# Nanobody replacements against a Panicum hallii ubiquitin-like protease domain

The target was the ubiquitin-like protease family profile domain-containing protein from Panicum hallii, possibly just one domain of it.

Target sequence: MEFSPKMVIAPVLIHWHWCMYVWDFGRNKIIVLDPMDMPLGEEYMATKHRHSVSIMRAAMQEAKQRYFPNTPANMETWGIEYLTVFEARQHYIRSVRHVLREIL

Starting nanobody, numbered sequentially like the target: QVQLQESGGGLVQAGGSLRLSCAASGTILSFNVMGWYRQAPGKEREFVATIDGGGIPLYADSVKGRFTISRDNAKNTVYLQMNSLKPEDTAVYYCAVAVRLGGYENYWGQGTQVTVSS

Folding the sequences together gives this model.
């Protein structure tokens, strides 16, 4: 049986605050979870995370090619979705809570 | 409520400099983020720069290295130093602040015109 992940979660340190990036293989989305939520709207978050997301997107695509070559995913085409912590709790409660416990 | 008063806009030659100021007044004087957006005719409003309560700035790629944002918390004022101005910097510049009261409340100024001539 081939292993095929549903989600991959990575903690990221941005300006001395922990954030989480989630690769959601069911939705082909990169989810950005920043505890500062979304002041002044999505463009603030896009600007804050643009460089880090670019680095992590490339790293995850390389990891996928190396460790899950049979998973049909091209993360260069995946969109980015910014969620508040509250929204993430509603959508990803088991996975996000588990990772937060391991990090905190 | 928060009232925002922008100043410092105007006409300047390409390569020149301007300093925008935005003073906040009202019942809320502690802001999580303060910043600037701009809108050129026929274009969508775009992010220029922000500065958070810890003094960490963010810049749009198009202005990084030319613009410097700063804040003076004692005066409740945010500044945008704009150097090496280009005609494409021509826009109405809007001051913006965000306060966290459960969710975020965002407040916007009326805008100040910046025109950069060739």
């Amino acid at each position: 049986m081939e292993f095929s992940p549903k989600m991959v979660i990575a903690p990221v340190l941005i300006h001395w605050h922990w954030c989480m990036y989630v690769w959601d293989f069911g939705r082909n989305k990169i989810i950005v979870l920043d505890p500062m939520d979304m002041p002044l709207g999505e463009e603030y978050m896009a600007t804050k995370h643009r460089h880090s997301v670019s680095i992590m997107r490339a790293a995850m695509q390389e990891a996928k090619q190396r460790y899950f070559p049979n998973t049909p995913a091209n993360m260069e085409t995946w969109g980015i979705e910014y969620l508040t912590v509250f929204e993430a709790r509603q959508h990803y409660i088991r996975s996000v809570r588990h990772v937060l416990r391991e990090i905190l | 409520q928060v009232q925002l008063q922008e100043s410092g806009g105007g006409l300047v030659q390409a390569g020149g400099s301007l300093r925008l100021s935005c003073a906040a007044s009202g019942t809320i004087l502690s802001f999580n983020v303060m910043g600037w957006y701009r809108q050129a005719p026929g274009k969508e409003r775009e992010f220029v720069a922000t500065i958070d309560g810890g003094g960490i700035p963010l810049y749009a790629d198009s202005v990084k290295g030319r613009f410097t944002i700063s804040r003076d918390n004692a005066k409740n004022t945010v500044y945008l130093q704009m150097n090496s101005l280009k005609p494409e910097d021509t826009a109405v510049y809007y001051c913006a602040v965000a306060v966290r009261l459960g969710g975020y409340e965002n407040y916007w100024g009326q805008g100040t015109q910046v025109t950069v001539s060739s």

All structures and outcomes were computed, and nothing was measured in a laboratory.

## Step 1: V97W and R100F

The V97W/R100F variant had far lower predicted affinity than the starting design, which remained the incumbent. In CDR3, R100 had formed a salt bridge with target D37 and a hydrogen bond to the backbone of target P35, neither possible for a phenylalanine side chain. V97 had only grazed target L40. The variant could not be placed reliably, leaving the cause uncertain.

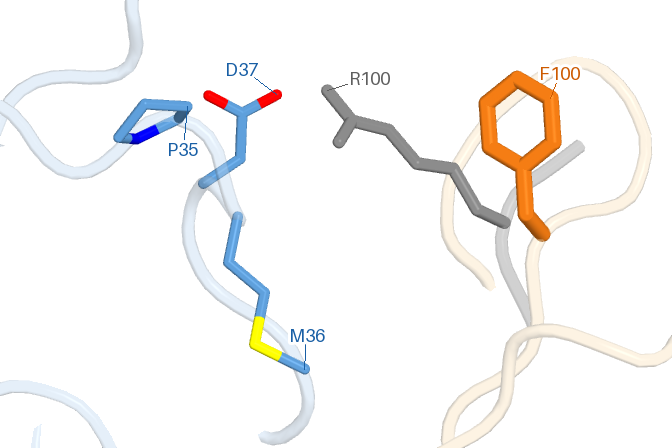
R100F, laid onto the earlier pose, near target P35, M36 and D37, with the old side chain gray, the new one orange and target residues blue. Only one of the repeated predictions is pictured each time, with dashes for its possible hydrogen bonds; some don't hold up in repeat predictions, and the text doesn't count them.

## Step 2: V33L and I56F

The V33L/I56F variant probably bound about equally well, by prediction, and was not kept. In CDR1, L33 lay against target P39 and Y44 just as valine had, and in CDR2, F56 still met target H15. The larger side chains found no new partners, and binder Y104 lost its hydrogen bond to the target's M36 backbone.

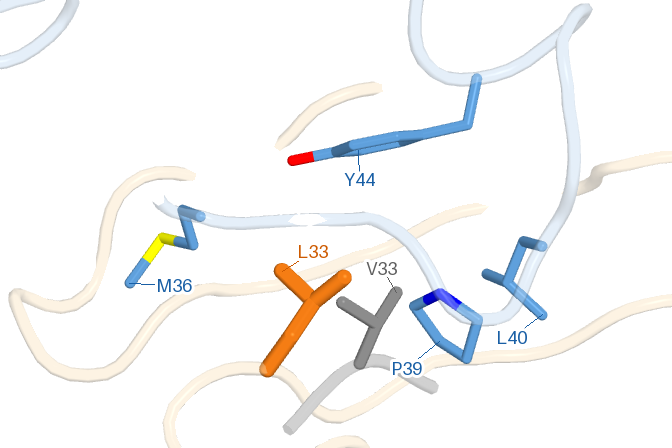
V33L with target M36, P39, L40 and Y44.

## Step 3: V33L, D52E, I56F and A98V

With V33L, D52E, I56F and A98V, the nanobody was predicted to bind more strongly and became the incumbent. In CDR2, D52 had only brushed target M36, whereas the longer E52 hydrogen-bonded to target H15 and formed a salt bridge with target K48. In CDR3, V98 met target M36, where alanine had met P39 and L40.

The pose shifted. F56 now reached target W16, L33 kept only target Y44, and Y104 hydrogen-bonded to target H17, while framework Y37 and F47 lost hydrogen bonds to the target. Since V33L and I56F together had been neutral, the gain presumably required D52E, A98V or both.

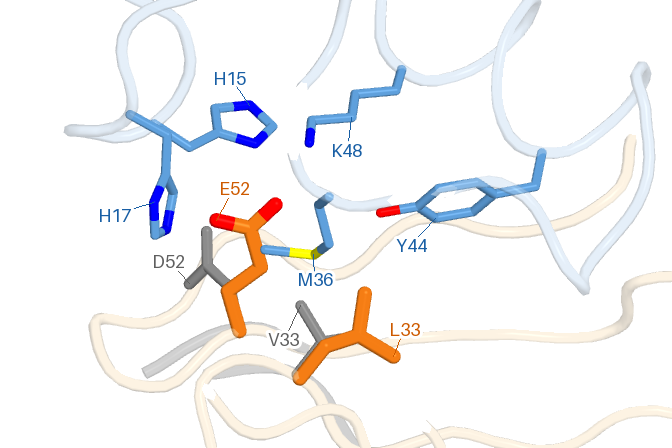
V33L and D52E, with the old binder laid onto the new pose, near target H15, H17, M36, Y44 and K48.

## Step 4: F56W and Y59F

Predicted affinity for F56W/Y59F was similar to the incumbent's, and neither replacement was kept. W56 retained target H15 but lost W16, suggesting that the W16 contact was dispensable with a large ring here. CDR2 position 59 hardly reached target T47, with or without its hydroxyl.

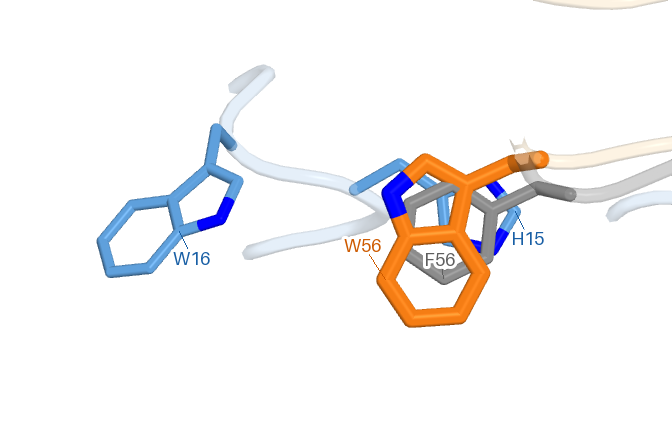
F56W with target H15 and W16.

## Step 5: L58F, R100K, Y104H and N106V

The variant carrying L58F, R100K, Y104H and N106V was expected to bind far worse and was dropped. In CDR2, L58 had nestled against target Y44, T47 and K48. In CDR3, R100 had hydrogen-bonded to the backbone of the target's terminal L104, Y104 had engaged target H17, P35 and M36, and N106 had touched target P39. No dependable pose emerged to show which change mattered.

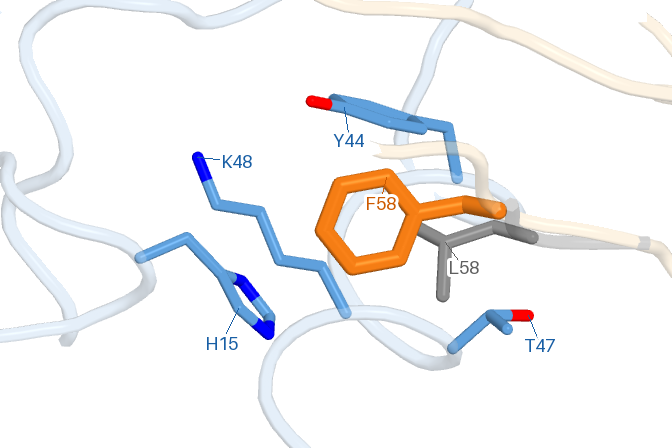
L58F with target H15, Y44, T47 and K48.

## Step 6: T50A, F56Y, L58I and V98Q

With T50A, F56Y, L58I and V98Q, modelled binding was much weaker, and the incumbent stood. In CDR2, A50 still touched target Y44, I58 kept leucine's partners and added target H15, and Y56 lost target W16. Q98 traded packing on target M36 for a hydrogen bond to the D37 backbone, while binder Y104 lost target H17 and M36. Poorer nonpolar cover of that methionine may have contributed.

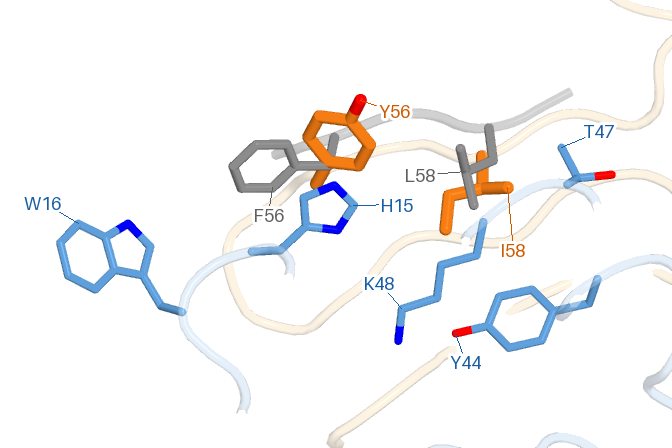
L58I and F56Y with target H15, W16, Y44, T47 and K48.

## Step 7: N32R and N106L

Variant N32R/N106L had higher predicted affinity, and both replacements were carried forward. In CDR1, N32 had scarcely reached target H17 and M36. Arginine lay against both and hydrogen-bonded to H17, despite nearing the like charge of target K48. L106 added target L40 to asparagine's P39 contact, a natural match for an aliphatic side chain.

Binder V98 also gained target L40, Y37 recovered its hydrogen bond to that residue's backbone, and Y104 exchanged target H17 and P35 for M38. Fuller coverage of this nonpolar loop plausibly helped, though neither replacement was tested alone.

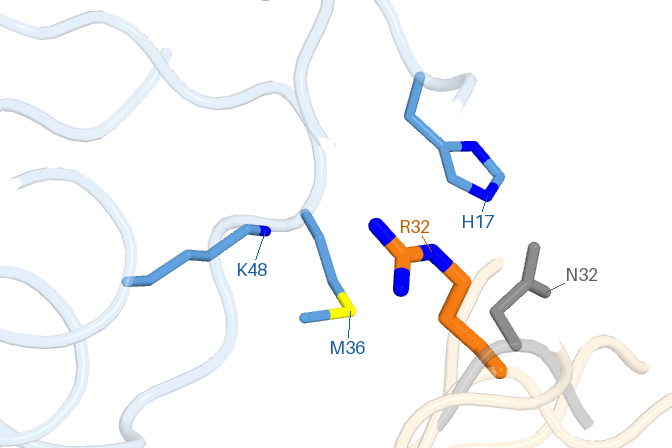
N32R with target H17, M36 and K48.

## Step 8: R32F and F56Q

The R32F/F56Q variant was predicted to bind worse and was set aside. F32 still lay on target H17 and M36 but could not hydrogen-bond, and Q56 kept target H15 without W16. Binder V98 also lost target M36 and M38. Removing the positive charge near target K48 evidently did not compensate.

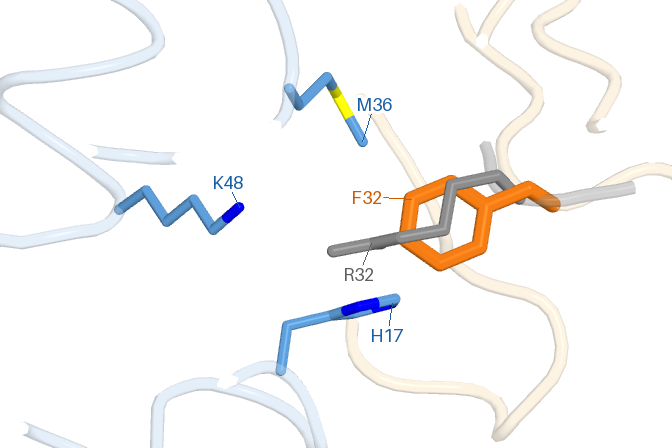
R32F with target H17, M36 and K48.

## Step 9: L58F, Y59F, E105D and L106I

With L58F, Y59F, E105D and L106I, the nanobody was computed to bind far less strongly, with no trustworthy pose, and was discarded. Y59 and CDR3's E105 had been peripheral, whereas L58 had rested on the target's Y44 helix and L106 on target P39 and L40. Both L58F variants had now lost their pose, hinting that a ring fitted poorly there, although other replacements accompanied it each time.

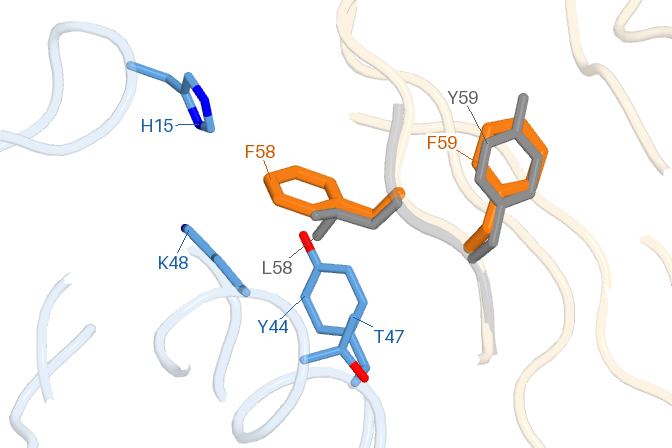
L58F and Y59F with target H15, Y44, T47 and K48.

## Step 10: G54R and Y104W

Predicted affinity for G54R/Y104W was higher, making it the incumbent. W104 kept tyrosine's contacts with target M36 and M38 and added a hydrogen bond to the target's P35 backbone. An indole suits such a site, offering methionines a broad face and the backbone an NH donor. In CDR2, R54 only skimmed target W16, where glycine had made no steady contact. The contacts pointed toward W104, without isolating its contribution.

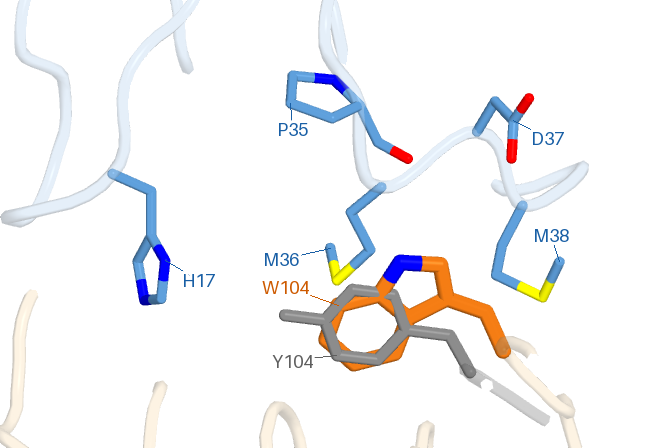
Y104W with target H17, P35, M36, D37 and M38.

## Step 11: F56N, L58W, Y59S and W104L

The variant with F56N, L58W, Y59S and W104L was expected to bind far worse and was not retained. It removed the rings facing target H15 and W16 and target M36 and M38, altered the marginal position 59, and again put an aromatic against the target's Y44 helix. Without a credible pose, these effects could not be separated.

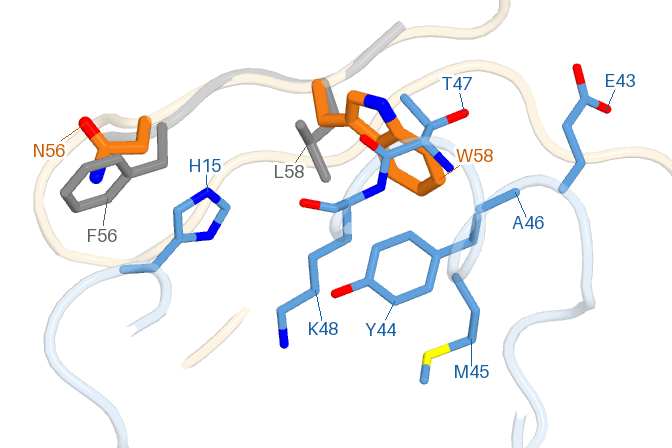
L58W and F56N, laid onto the earlier pose, near target H15 and target E43 through K48.

## Step 12: L33V, F56I, Y59L and L106Y

With L33V, F56I, Y59L and L106Y, modelled binding was much weaker than the incumbent's, so all were dropped. V33 met target M36 instead of Y44, I56 lost target W16, and L59 stayed marginal. Y106 kept target P39 and L40 but lost M38. Binder V98 also lost target M38, and R32 lost target H17, suggesting loosening across the interface.

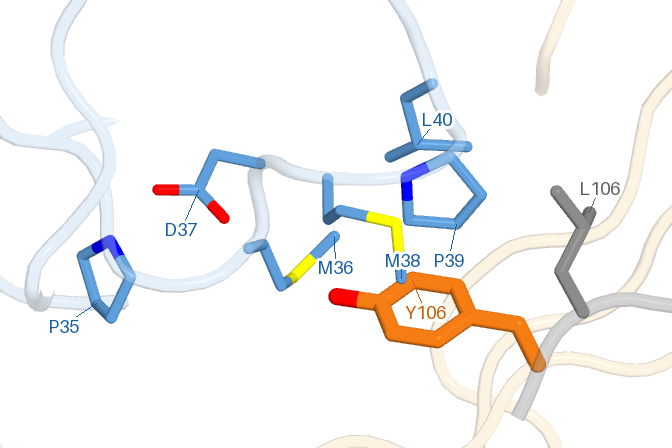
L106Y with target P35, M36, D37, M38, P39 and L40.

## Step 13: R32T and L58A

Variant R32T/L58A had lower predicted affinity and was not kept. T32 left target H17 and only grazed M36 and M38. A58 merely brushed target T47, where leucine had spanned H15, Y44, T47 and K48. Both side chains seemed too short, and binder W104 also lost its hydrogen bond to target P35.

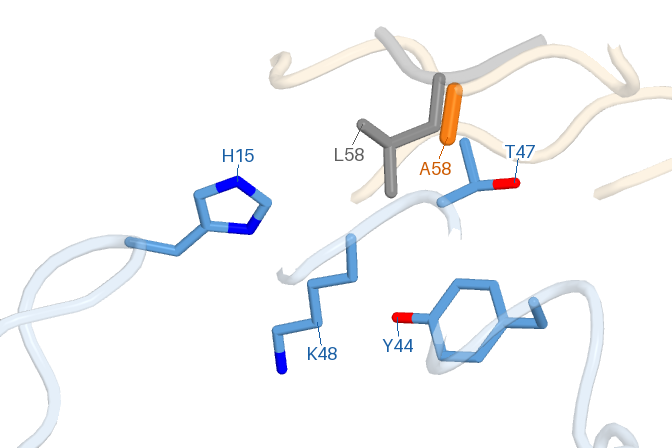
L58A with target H15, Y44, T47 and K48.

## Step 14: L33V, F56I, V98A and L106A

The variant combining L33V, F56I, V98A and L106A was predicted to bind far worse, leaving the incumbent in place. V33 and I56 behaved as in step 12. A98 had no steady contact where valine had met target M36, M38 and L40, and A106 kept only target P39. Trimming these side chains probably left the target's nonpolar loop poorly covered.

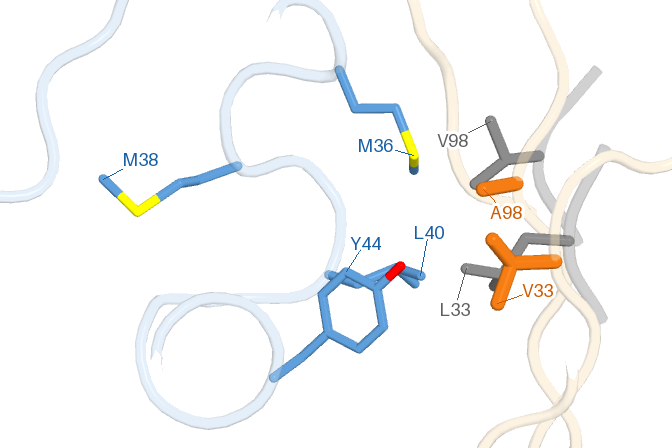
L33V and V98A with target M36, M38, L40 and Y44.

## Step 15: L33F and E105W

With L33F and E105W, computed binding was far weaker, and the pair was discarded. F33 kept target Y44 and added L40, but binder V98 lost target M36 and L40, so the ring may have crowded it out. W105 made no steady contact, where glutamate had grazed target M38.

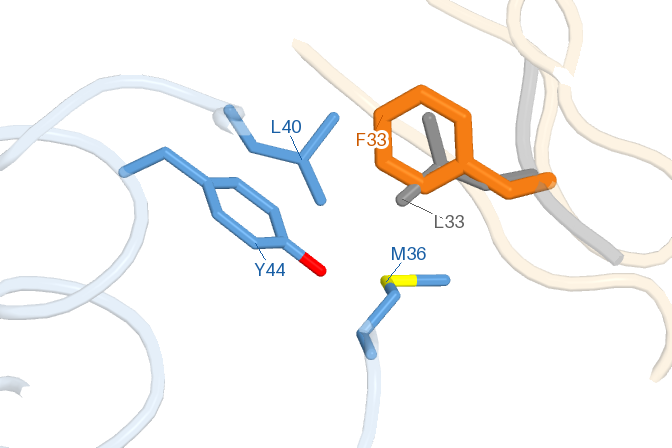
L33F with target M36, L40 and Y44.

## Step 16: E105D and L106T

Predicted affinity for E105D/L106T was far below the incumbent's, and neither was retained. D105 lost a marginal touch on target M38, while the smaller, more polar T106 kept target P39 but gave up M38 and L40. Binder R32 gained a hydrogen bond to the target's H15 backbone as W104 lost its bond to target P35. Lost packing at 106 was the likelier cause.

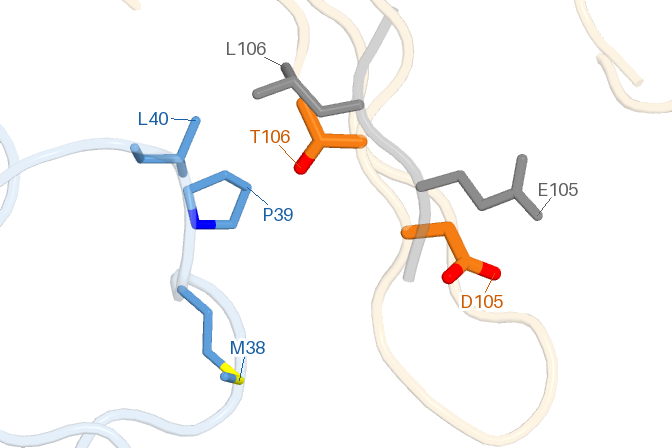
L106T and E105D with target M38, P39 and L40.

## Step 17: R32T, E52R, F56S and W104I

The variant with R32T, E52R, F56S and W104I was expected to bind far worse and was dropped. It reversed the charge of E52, which had hydrogen-bonded to target H15, and shrank side chains that had covered target H15, W16, H17, M36 and M38. No reliable pose remained from which to apportion the loss.

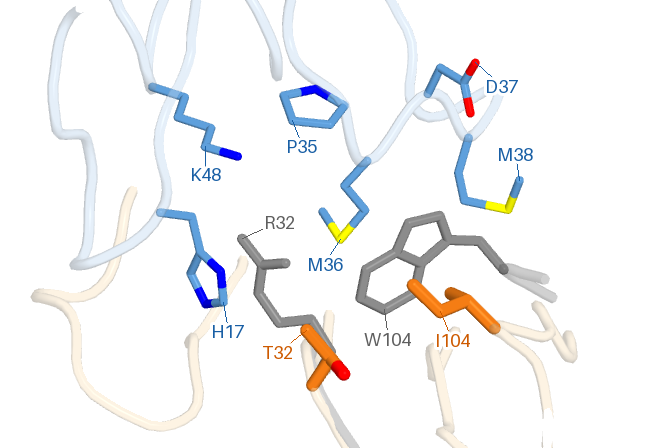
W104I and R32T, laid onto the earlier pose, near target H17, P35, M36, D37, M38 and K48.

## Step 18: R32Y and F56I

With R32Y and F56I, the nanobody was predicted to bind less strongly, and the incumbent stayed. Y32 kept target M36 and hydrogen-bonded to target H17 and the H15 backbone. However, I56 lost target W16, V98 lost target L40, and W104 lost its bond to target P35. The new hydrogen bonds apparently did not offset those losses.

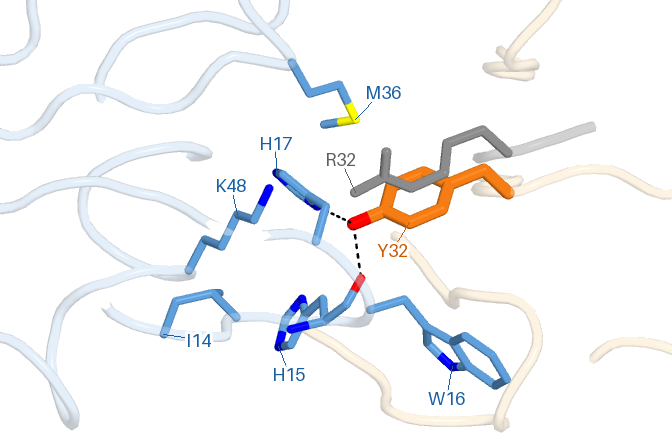
R32Y with target I14, H15, W16, H17, M36 and K48.

## Step 19: L33W and W104P

Variant L33W/W104P had far lower predicted affinity and was not kept. W33 hydrogen-bonded to target Y44 and lay on M36, but its neighbor R32 lost target H17 and M36. P104, with neither an aromatic face nor an NH donor, gave up tryptophan's contacts and only skimmed target P39.

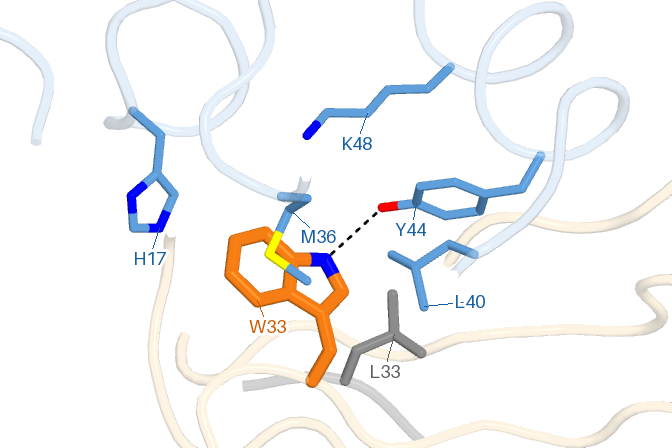
L33W with target H17, M36, L40, Y44 and K48.

## The resulting design

The best design came from step 10 and carried N32R, V33L, D52E, G54R, I56F, A98V, Y104W and N106L. Its interface was modelled confidently, and its predicted binding was far better than the starting design's.

Final sequence: QVQLQESGGGLVQAGGSLRLSCAASGTILSFRLMGWYRQAPGKEREFVATIEGRGFPLYADSVKGRFTISRDNAKNTVYLQMNSLKPEDTAVYYCAVVVRLGGWELYWGQGTQVTVSS

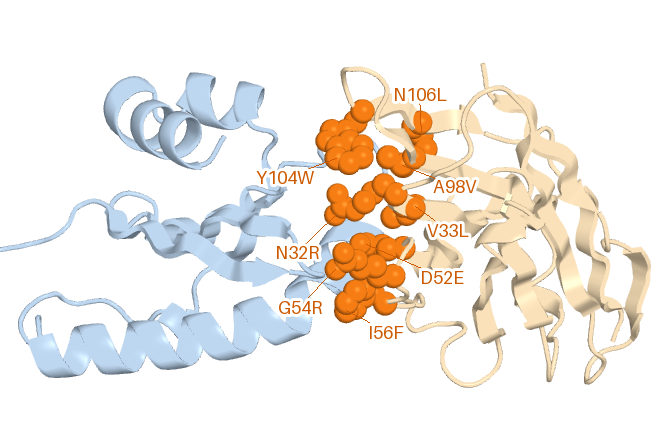
The whole final complex, with the target pale blue, the binder pale orange and side chains that differ from the start as orange spheres.

## What the predictions favored

On the target's loop from P35 to L40, the predictions favored nonpolar cover from binder V98, W104 and L106, with backbone hydrogen bonds from W104 and framework Y37. On the adjoining target helix, they favored leucines at binder 33 and 58, alongside the unchanged F47 and T50, with framework D61 pairing with target R50. Around target H15, W16 and H17, they favored a long arginine at binder 32, glutamate at 52, and phenylalanine or tryptophan at 56. Binder positions 54, 59 and 105 made little contact.

Because replacements always came in groups, these preferences remained inferences. The predictions argued against aromatic bulk at binder 33 or 58, shortening 32 or 58, small or polar side chains at 98 or 106, and giving up the indole at 104.